Designing a minibinder for ribosomal protein bL17

The target was large ribosomal subunit protein bL17 from Acidithiobacillus ferrooxidans.

Target sequence: MRHRKSGKQLNRNSSHRQAMFANMMVSLFHHERIVTTLPKAKELRRFAEPMITLAKEATVAKRRLAFSRLRDRQAVVKLFDDLGPHYLARPGGYLRIVKYGFRAGDNAPLAIVELVDRQTAAAE

Starting binder sequence: DTEEEKEEVLKRMDILPKRFKKIIKSDDLSFEEKIELMREILYEWDKLEELLEELEELLEEEEEEEEKKKKKKQ

The two are predicted to dock like this:
């Protein structure tokens, strides 16, 4: 069934939801692209862009905060050693959301979330 | 019964993030293969979220009915 929540009902299952969004961010930072539904893509952007901004200054406190949210050491390393410095001169807008058709089964609108202006280090 | 169904949903919701992370970290899968598997996991996750919400509402209703029956006996 369609549901239209604007934030008020989100607290009931927040620990499971937070765990899954953390893993979605780990995937995004590791692979630099993820496919999900359009509403989840917008929500993922809301969580992921502040993480990139956090990583622009690599202090111990900020690395610890990032780990508390991501719970993945490789993702924190990628975030602080690569993504933060890469976007240092960009004030925001590190992610692009592109429509990607509809999911079979329930016809949910799909989207690709990807990092903007990325060439892997191997492509230099 | 409703509590049993909720427990099964929660067990699945504990498993799916682990499988998702395993796919993220795989060296054996192409990106296109990862997209397909992750989309399947996210689909199941979305349905589990909906089912969990419905089950919690049913449990709240059962608790309210049980409280009314106890008050009526007093």
């Amino acid at each position: 069934m369609r549901h239209r929540k604007s934030g008020k009902q989100l607290n009931r299952n927040s620990s499971h939801r937070q765990a899954m969004f953390a893993n979605m961010m780990v995937s995004l930072f590791h692979h630099e692209r993820i496919v999900t539904t359009l509403p989840k893509a917008k929500e993922l952007r809301r969580f992921a862009e502040p993480m990139i901004t956090l990583a622009k200054e690599a202090t111990v406190a900020k690395r610890r905060l990032a780990f508390s949210r991501l719970r993945d050491r490789q993702a924190v390393v990628k975030l602080f050693d690569d993504l933060g410095p890469h976007y240092l001169a960009r004030p925001g807008g590190y992610l692009r959301i592109v429509k990607y058709g509809f999911r079979a089964g329930d016809n949910a609108p799909l989207a690709i979330v990807e990092l903007v202006d990325r060439q892997t280090a191997a492509a230099e | 019964d409703t509590e049993e169904e909720k427990e099964e949903v929660l067990k699945r919701m504990d498993i799916l993030p682990k499988r998702f992370k395993k796919i993220i970290k795989s060296d054996d899968l192409s990106f296109e293969e990862k997209i397909e598997l992750m989309r399947e996991i996210l689909y199941e996750w979305d349905k589990l979220e909906e089912l969990l919400e419905e089950l919690e509402e049913l449990l709240e209703e059962e608790e309210e009915e049980e409280e009314k029956k106890k008050k009526k006996k007093q």

Nothing was measured in a lab: every structure and outcome here is a computed prediction.

1. With binder Asp14 to Phe, in the first helix, the starting design was predicted to remain the better binder, and it stayed the parent. Aspartate had hydrogen-bonded to target His16, whereas phenylalanine found no lasting partner. A bulky, oily ring may be a poor fit for this polar spot.

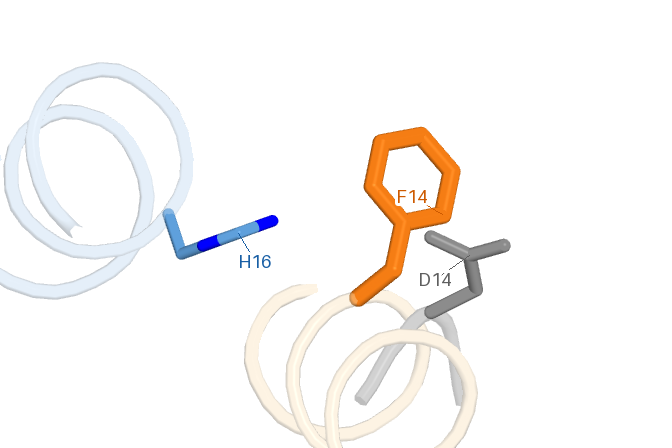
Asp14 to Phe beside target His16, with the old side chain in gray, the new one in orange and the target in blue. Dashes in these pictures mark polar contacts in a single prediction; the text goes by what most predictions agree on, which may be fewer bonds.

2. For the Trp45 to Asp variant, in the second helix, predicted affinity declined sharply. Tryptophan had rested against target His16 and Met20, and without it the binder could not be placed reliably. Its broad ring probably supplied a nonpolar surface that a small, charged side chain could not replace. The parent kept Trp45.

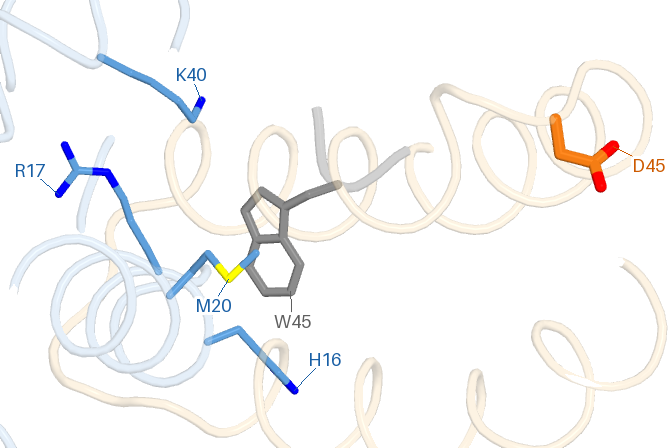
Trp45 to Asp, overlaid on the parent's pose, with target His16, Arg17, Met20 and Lys40.

3. Arg39 to Val and Lys47 to Ala were tried together in the second helix. Predicted verdict: a large loss, so neither was kept. Binder Arg39 had leaned on target Val35, and binder Lys47 had formed a salt bridge with target Asp106. Shortening both left no trustworthy model of the complex, and either swap could have been responsible.

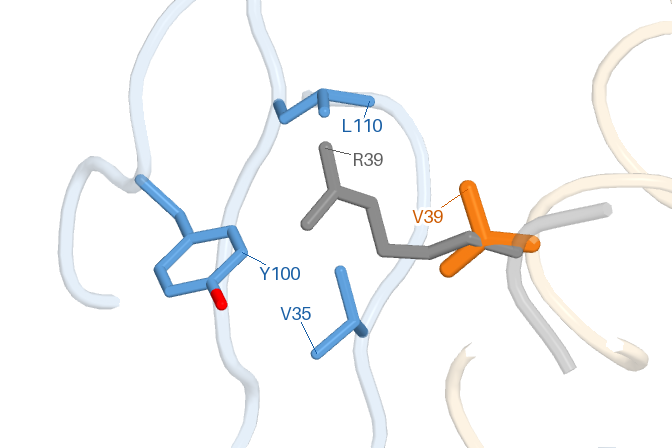
Arg39 to Val, with target Val35, Tyr100 and Leu110.

4. So here was the deal with Met38 to Gln, in the second helix: it was predicted to bind better, and it became the parent. Methionine had only grazed target Ser27, but glutamine hydrogen-bonded to it, and binder Phe20 now nestled against the same serine. An amide plausibly suited that hydroxyl better than a greasy side chain did.

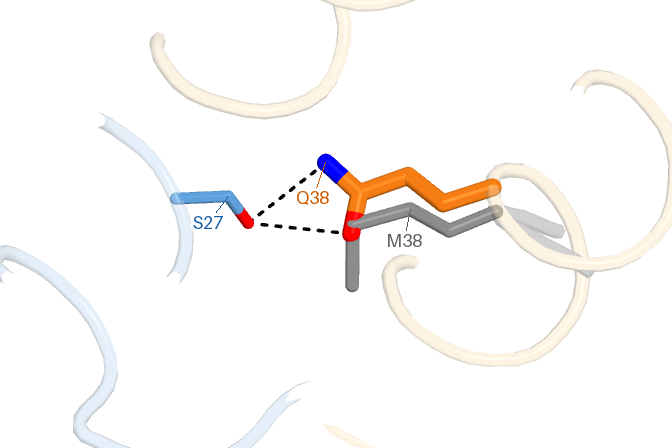
Met38 to Gln, with target Ser27.

5. Glu56 to Leu, further along the second helix, was expected to leave binding about as it was. Glutamate had brushed target Gln9 and Arg12, and leucine merely skimmed target Gln9 and Leu10, apparently burying too little surface to help. Binder Glu50 also ended up near the similarly charged target Asp106. The swap was dropped.

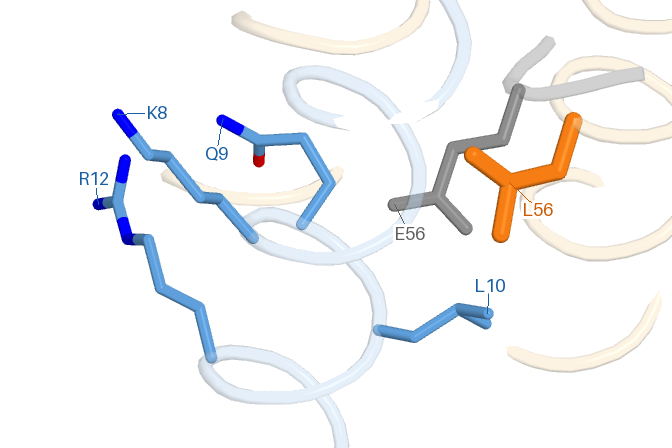
Glu56 to Leu, with target Lys8, Gln9, Leu10 and Arg12.

6. Introduced into the first helix, Lys25 to Tyr was a predicted improvement and was carried forward. Lysine had made a salt bridge with target Asp72 and a hydrogen bond with Gln74. Tyrosine lay against target Val26, His30, Asp72 and Gln74 while hydrogen-bonding to Asp72, so it likely helped by adding surface and retaining a polar link. Elsewhere, binder Ile24 gained a backbone hydrogen bond to target His31, and binder Leu52 lost touch with target Asn13.

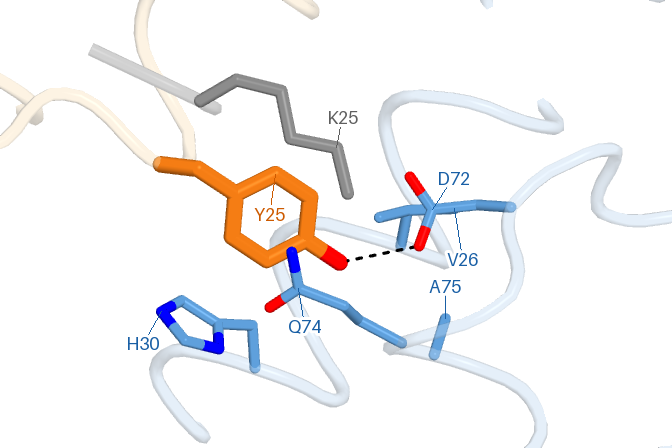
Lys25 to Tyr, with target Val26, His30, Asp72, Gln74 and Ala75.

7. With Glu49 to Ala and Glu57 to Arg, both in the second helix, the parent was roughly matched in predicted binding and stayed in place. Alanine gave up salt bridges to target Arg17 and Lys40, while position 57 had no stable partner before or after. Those bridges may have been worth little, as often happens when water competes for the charges.

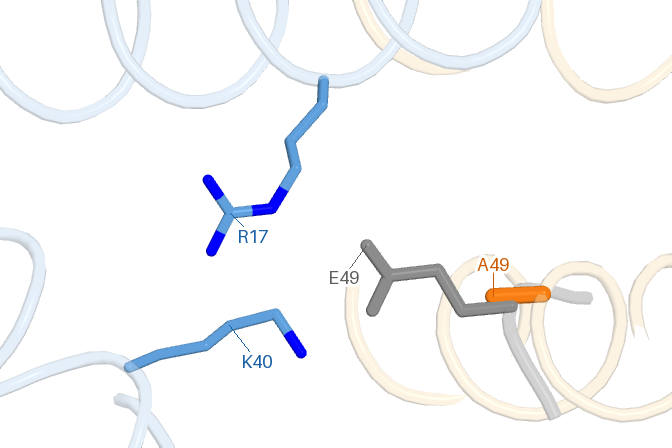
Glu49 to Ala, with target Arg17 and Lys40.

8. For the variant combining Phe31 to Leu and Glu53 to Asp in the second helix, computed affinity improved, making it the parent. Leucine kept the ring's contact with target His31 but not Arg33, which binder Ile35 now touched. Aspartate formed a salt bridge with target Arg17 that glutamate had not made. Meanwhile, binder Leu10 and Tyr25 eased away from target His16 and Val26, respectively. Neither swap was tested alone, so the credit cannot be assigned.

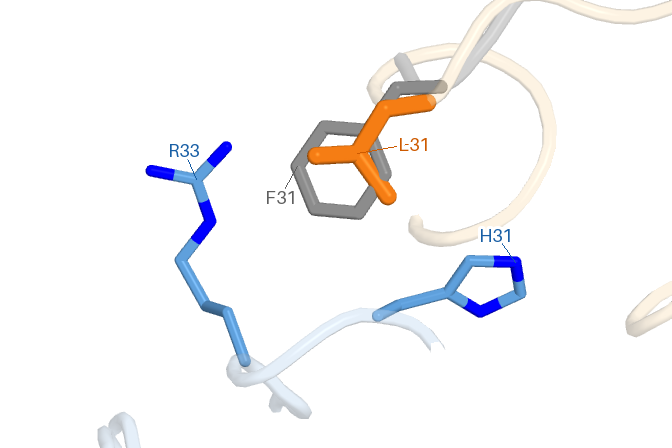
Phe31 to Leu, with target His31 and Arg33.

9. Next came Leu42 to Ile, in the second helix. Predicted verdict: neutral, so leucine stayed. It had sat against target Met20 and Met24, whereas isoleucine met target Thr36. The differently branched side chain seems to have traded one patch of packing for a comparable one.

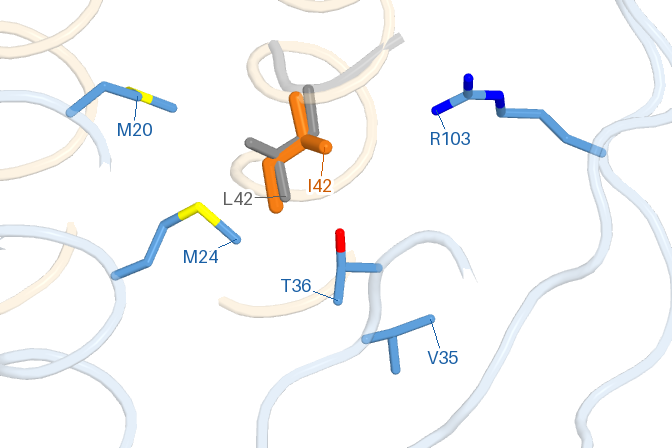
Leu42 to Ile, with target Met20, Met24, Val35, Thr36 and Arg103.

10. The story with Glu56 to Leu plus Glu60 to Asp, in the second helix, was that modelled binding stayed about the same. In this parent, binder Glu56 hydrogen-bonded to target Asn13, and binder Glu60 paired with target Lys8. Both links disappeared, leaving aspartate just grazing target Arg4 and Ser6, which suggests they contributed little. Neither swap was kept.

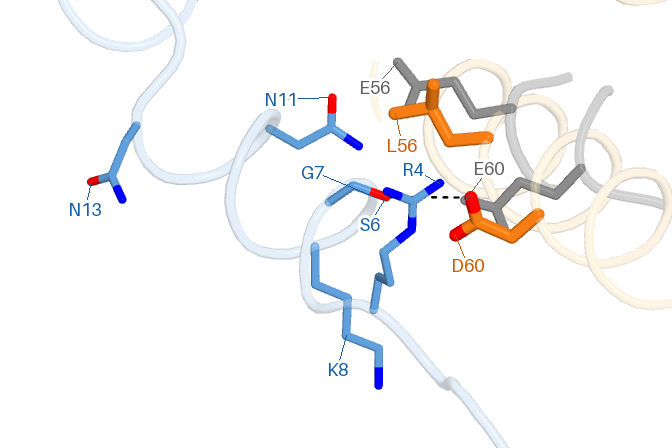
Glu56 to Leu and Glu60 to Asp, with target Arg4, Ser6, Gly7, Lys8, Asn11 and Asn13.

11. Glu60 to Asp alone was expected to leave binding essentially unchanged, and it was not adopted. The salt bridge moved from target Lys8 to Arg2, perhaps because this basic stretch offers interchangeable partners. Binder Lys6 gained a hydrogen bond to target Gln9. At target His16, binder Leu10 regained contact while binder Asp14 lost its hydrogen bond.

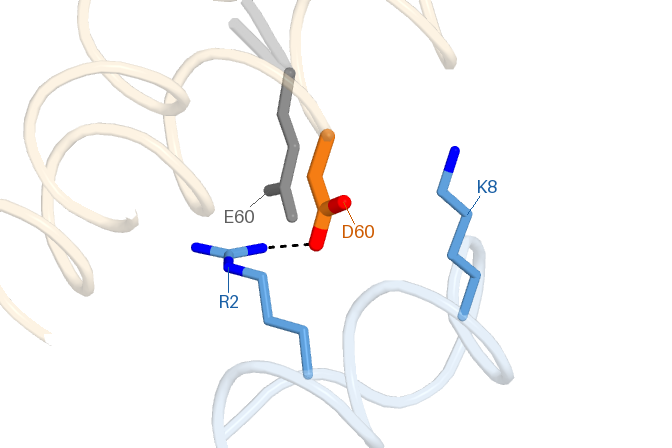
Glu60 to Asp, with target Arg2 and Lys8.

12. Introduced late in the second helix, Glu64 to Asp was a neutral change for predicted binding. Neither acid held on to the target, so side-chain length presumably mattered little here. Binder Tyr25 did recover its contact with target Val26, but the parent stood.

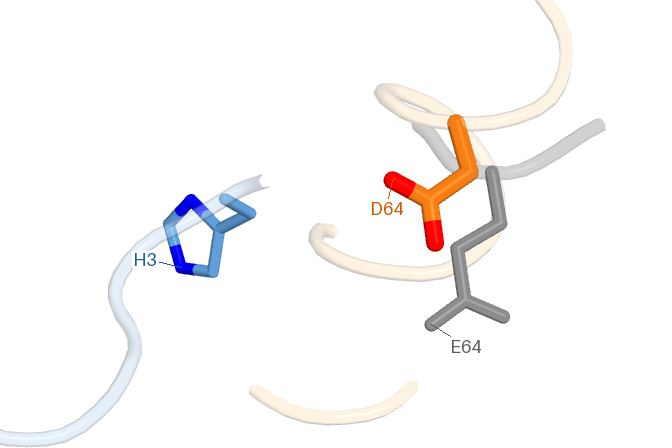
Glu64 to Asp, with target His3.

13. With Asp14 to Asn in the first helix, the parent was about equalled as a predicted binder, and it was retained. Aspartate had pressed against target His16 and hydrogen-bonded to it, while asparagine scarcely reached it. That bond therefore looked dispensable, and phenylalanine's earlier setback more likely reflected its bulk or oiliness.

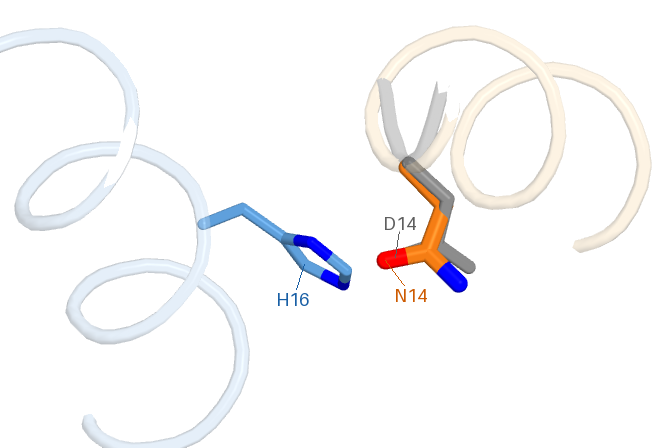
Asp14 to Asn, with target His16.

14. For the variant with Leu10 to Val in the first helix and Glu32 to Arg in the second, predicted affinity held steady. Valine settled against target His16, which leucine had only brushed, and binder Tyr25 again met target Val26. Reversing the charge at position 32 removed a salt bridge to target Arg33. These effects may have cancelled or simply been small, and neither swap was kept.

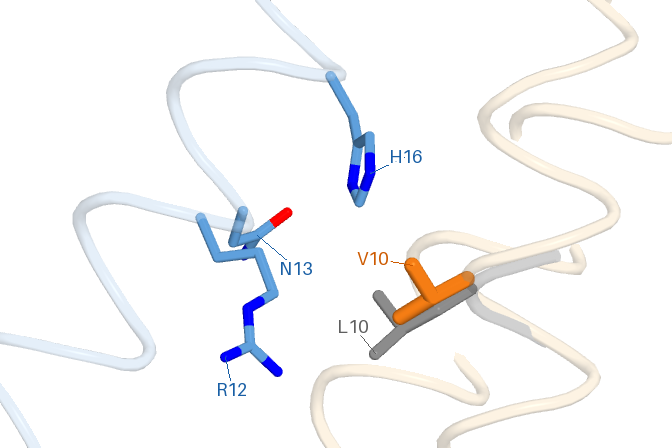
Leu10 to Val, with target Arg12, Asn13 and His16.

15. Phe20 to Ser was tried in the first helix. Predicted verdict: a large loss, so phenylalanine stayed. Its ring had nestled among target Met20, Asn23, Met24 and Ser27, whereas serine hardly reached Met20 and Asn23. Binder Gln38 also lost its hydrogen bond to target Ser27, and binder Lys21 and Tyr43 lost packing against target Asn23 and Gly105, respectively. The ring appeared to anchor the wider interface.

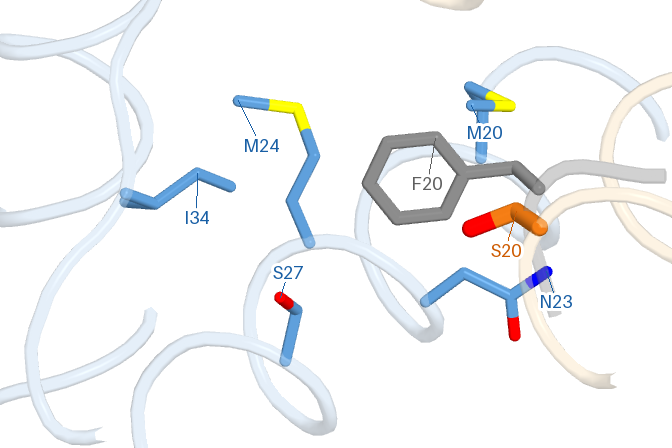
Phe20 to Ser, with target Met20, Asn23, Met24, Ser27 and Ile34.

16. Tyr25 to Leu in the first helix, together with Arg39 to Phe in the second, was expected to weaken binding, and both were discarded. Leucine kept only a faint touch on target Asp72, losing tyrosine's hydrogen bond there and its contacts with target His30 and Gln74. Phenylalanine retained target Val35 and added Arg103 and Leu110, while binder Tyr43 slipped off target Gly105. Losing tyrosine is a plausible cause, though the paired swaps leave that unproven.

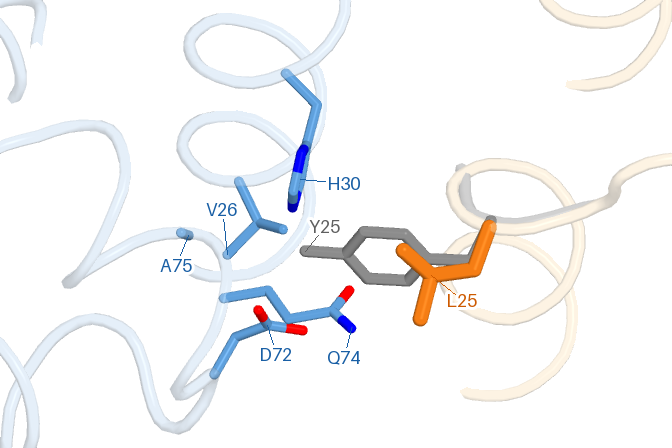
Tyr25 to Leu, with target Val26, His30, Asp72, Gln74 and Ala75.

The best design overall was variant 8, carrying Lys25 to Tyr, Phe31 to Leu, Met38 to Gln and Glu53 to Asp. It was predicted to bind far better than the start, with a confidently modelled interface.

Final binder sequence: DTEEEKEEVLKRMDILPKRFKKIIYSDDLSLEEKIELQREILYEWDKLEELLDELEELLEEEEEEEEKKKKKKQ

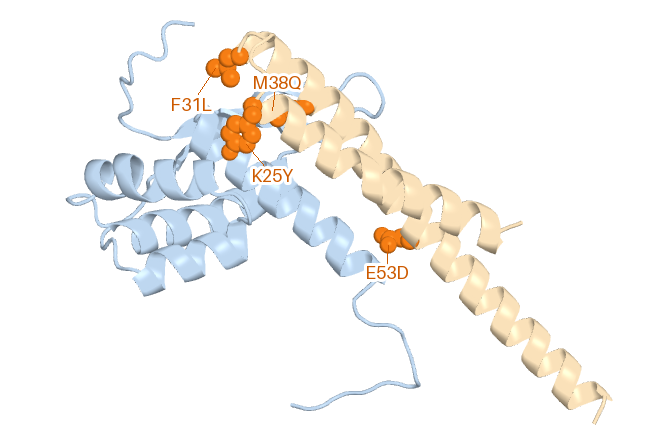
The final complex, with the target in pale blue, the binder in pale orange and the side chains that differ from the start as orange spheres.

Against this target, the predictions favored large aromatics at binder positions 20 and 45: phenylalanine against target Met20, Asn23, Met24 and Ser27, and tryptophan against target His16, Arg17 and Met20. Around them, they favored glutamine at 38 to hydrogen-bond with target Ser27, and tyrosine at 25 to combine packing with a hydrogen bond to target Asp72. Binder Leu31 and Asp53, facing target His31 and Arg17, helped as a pair.

The predictions argued against small polar replacements for the aromatic anchors, phenylalanine at binder position 14, shortening binder Arg39 and Lys47 together, and combining leucine at 25 with phenylalanine at 39. Binder position 42 accepted leucine or isoleucine, and the swaps tried at 10, 32, 49, 56, 57, 60 and 64 made little predicted difference, even when they removed salt bridges.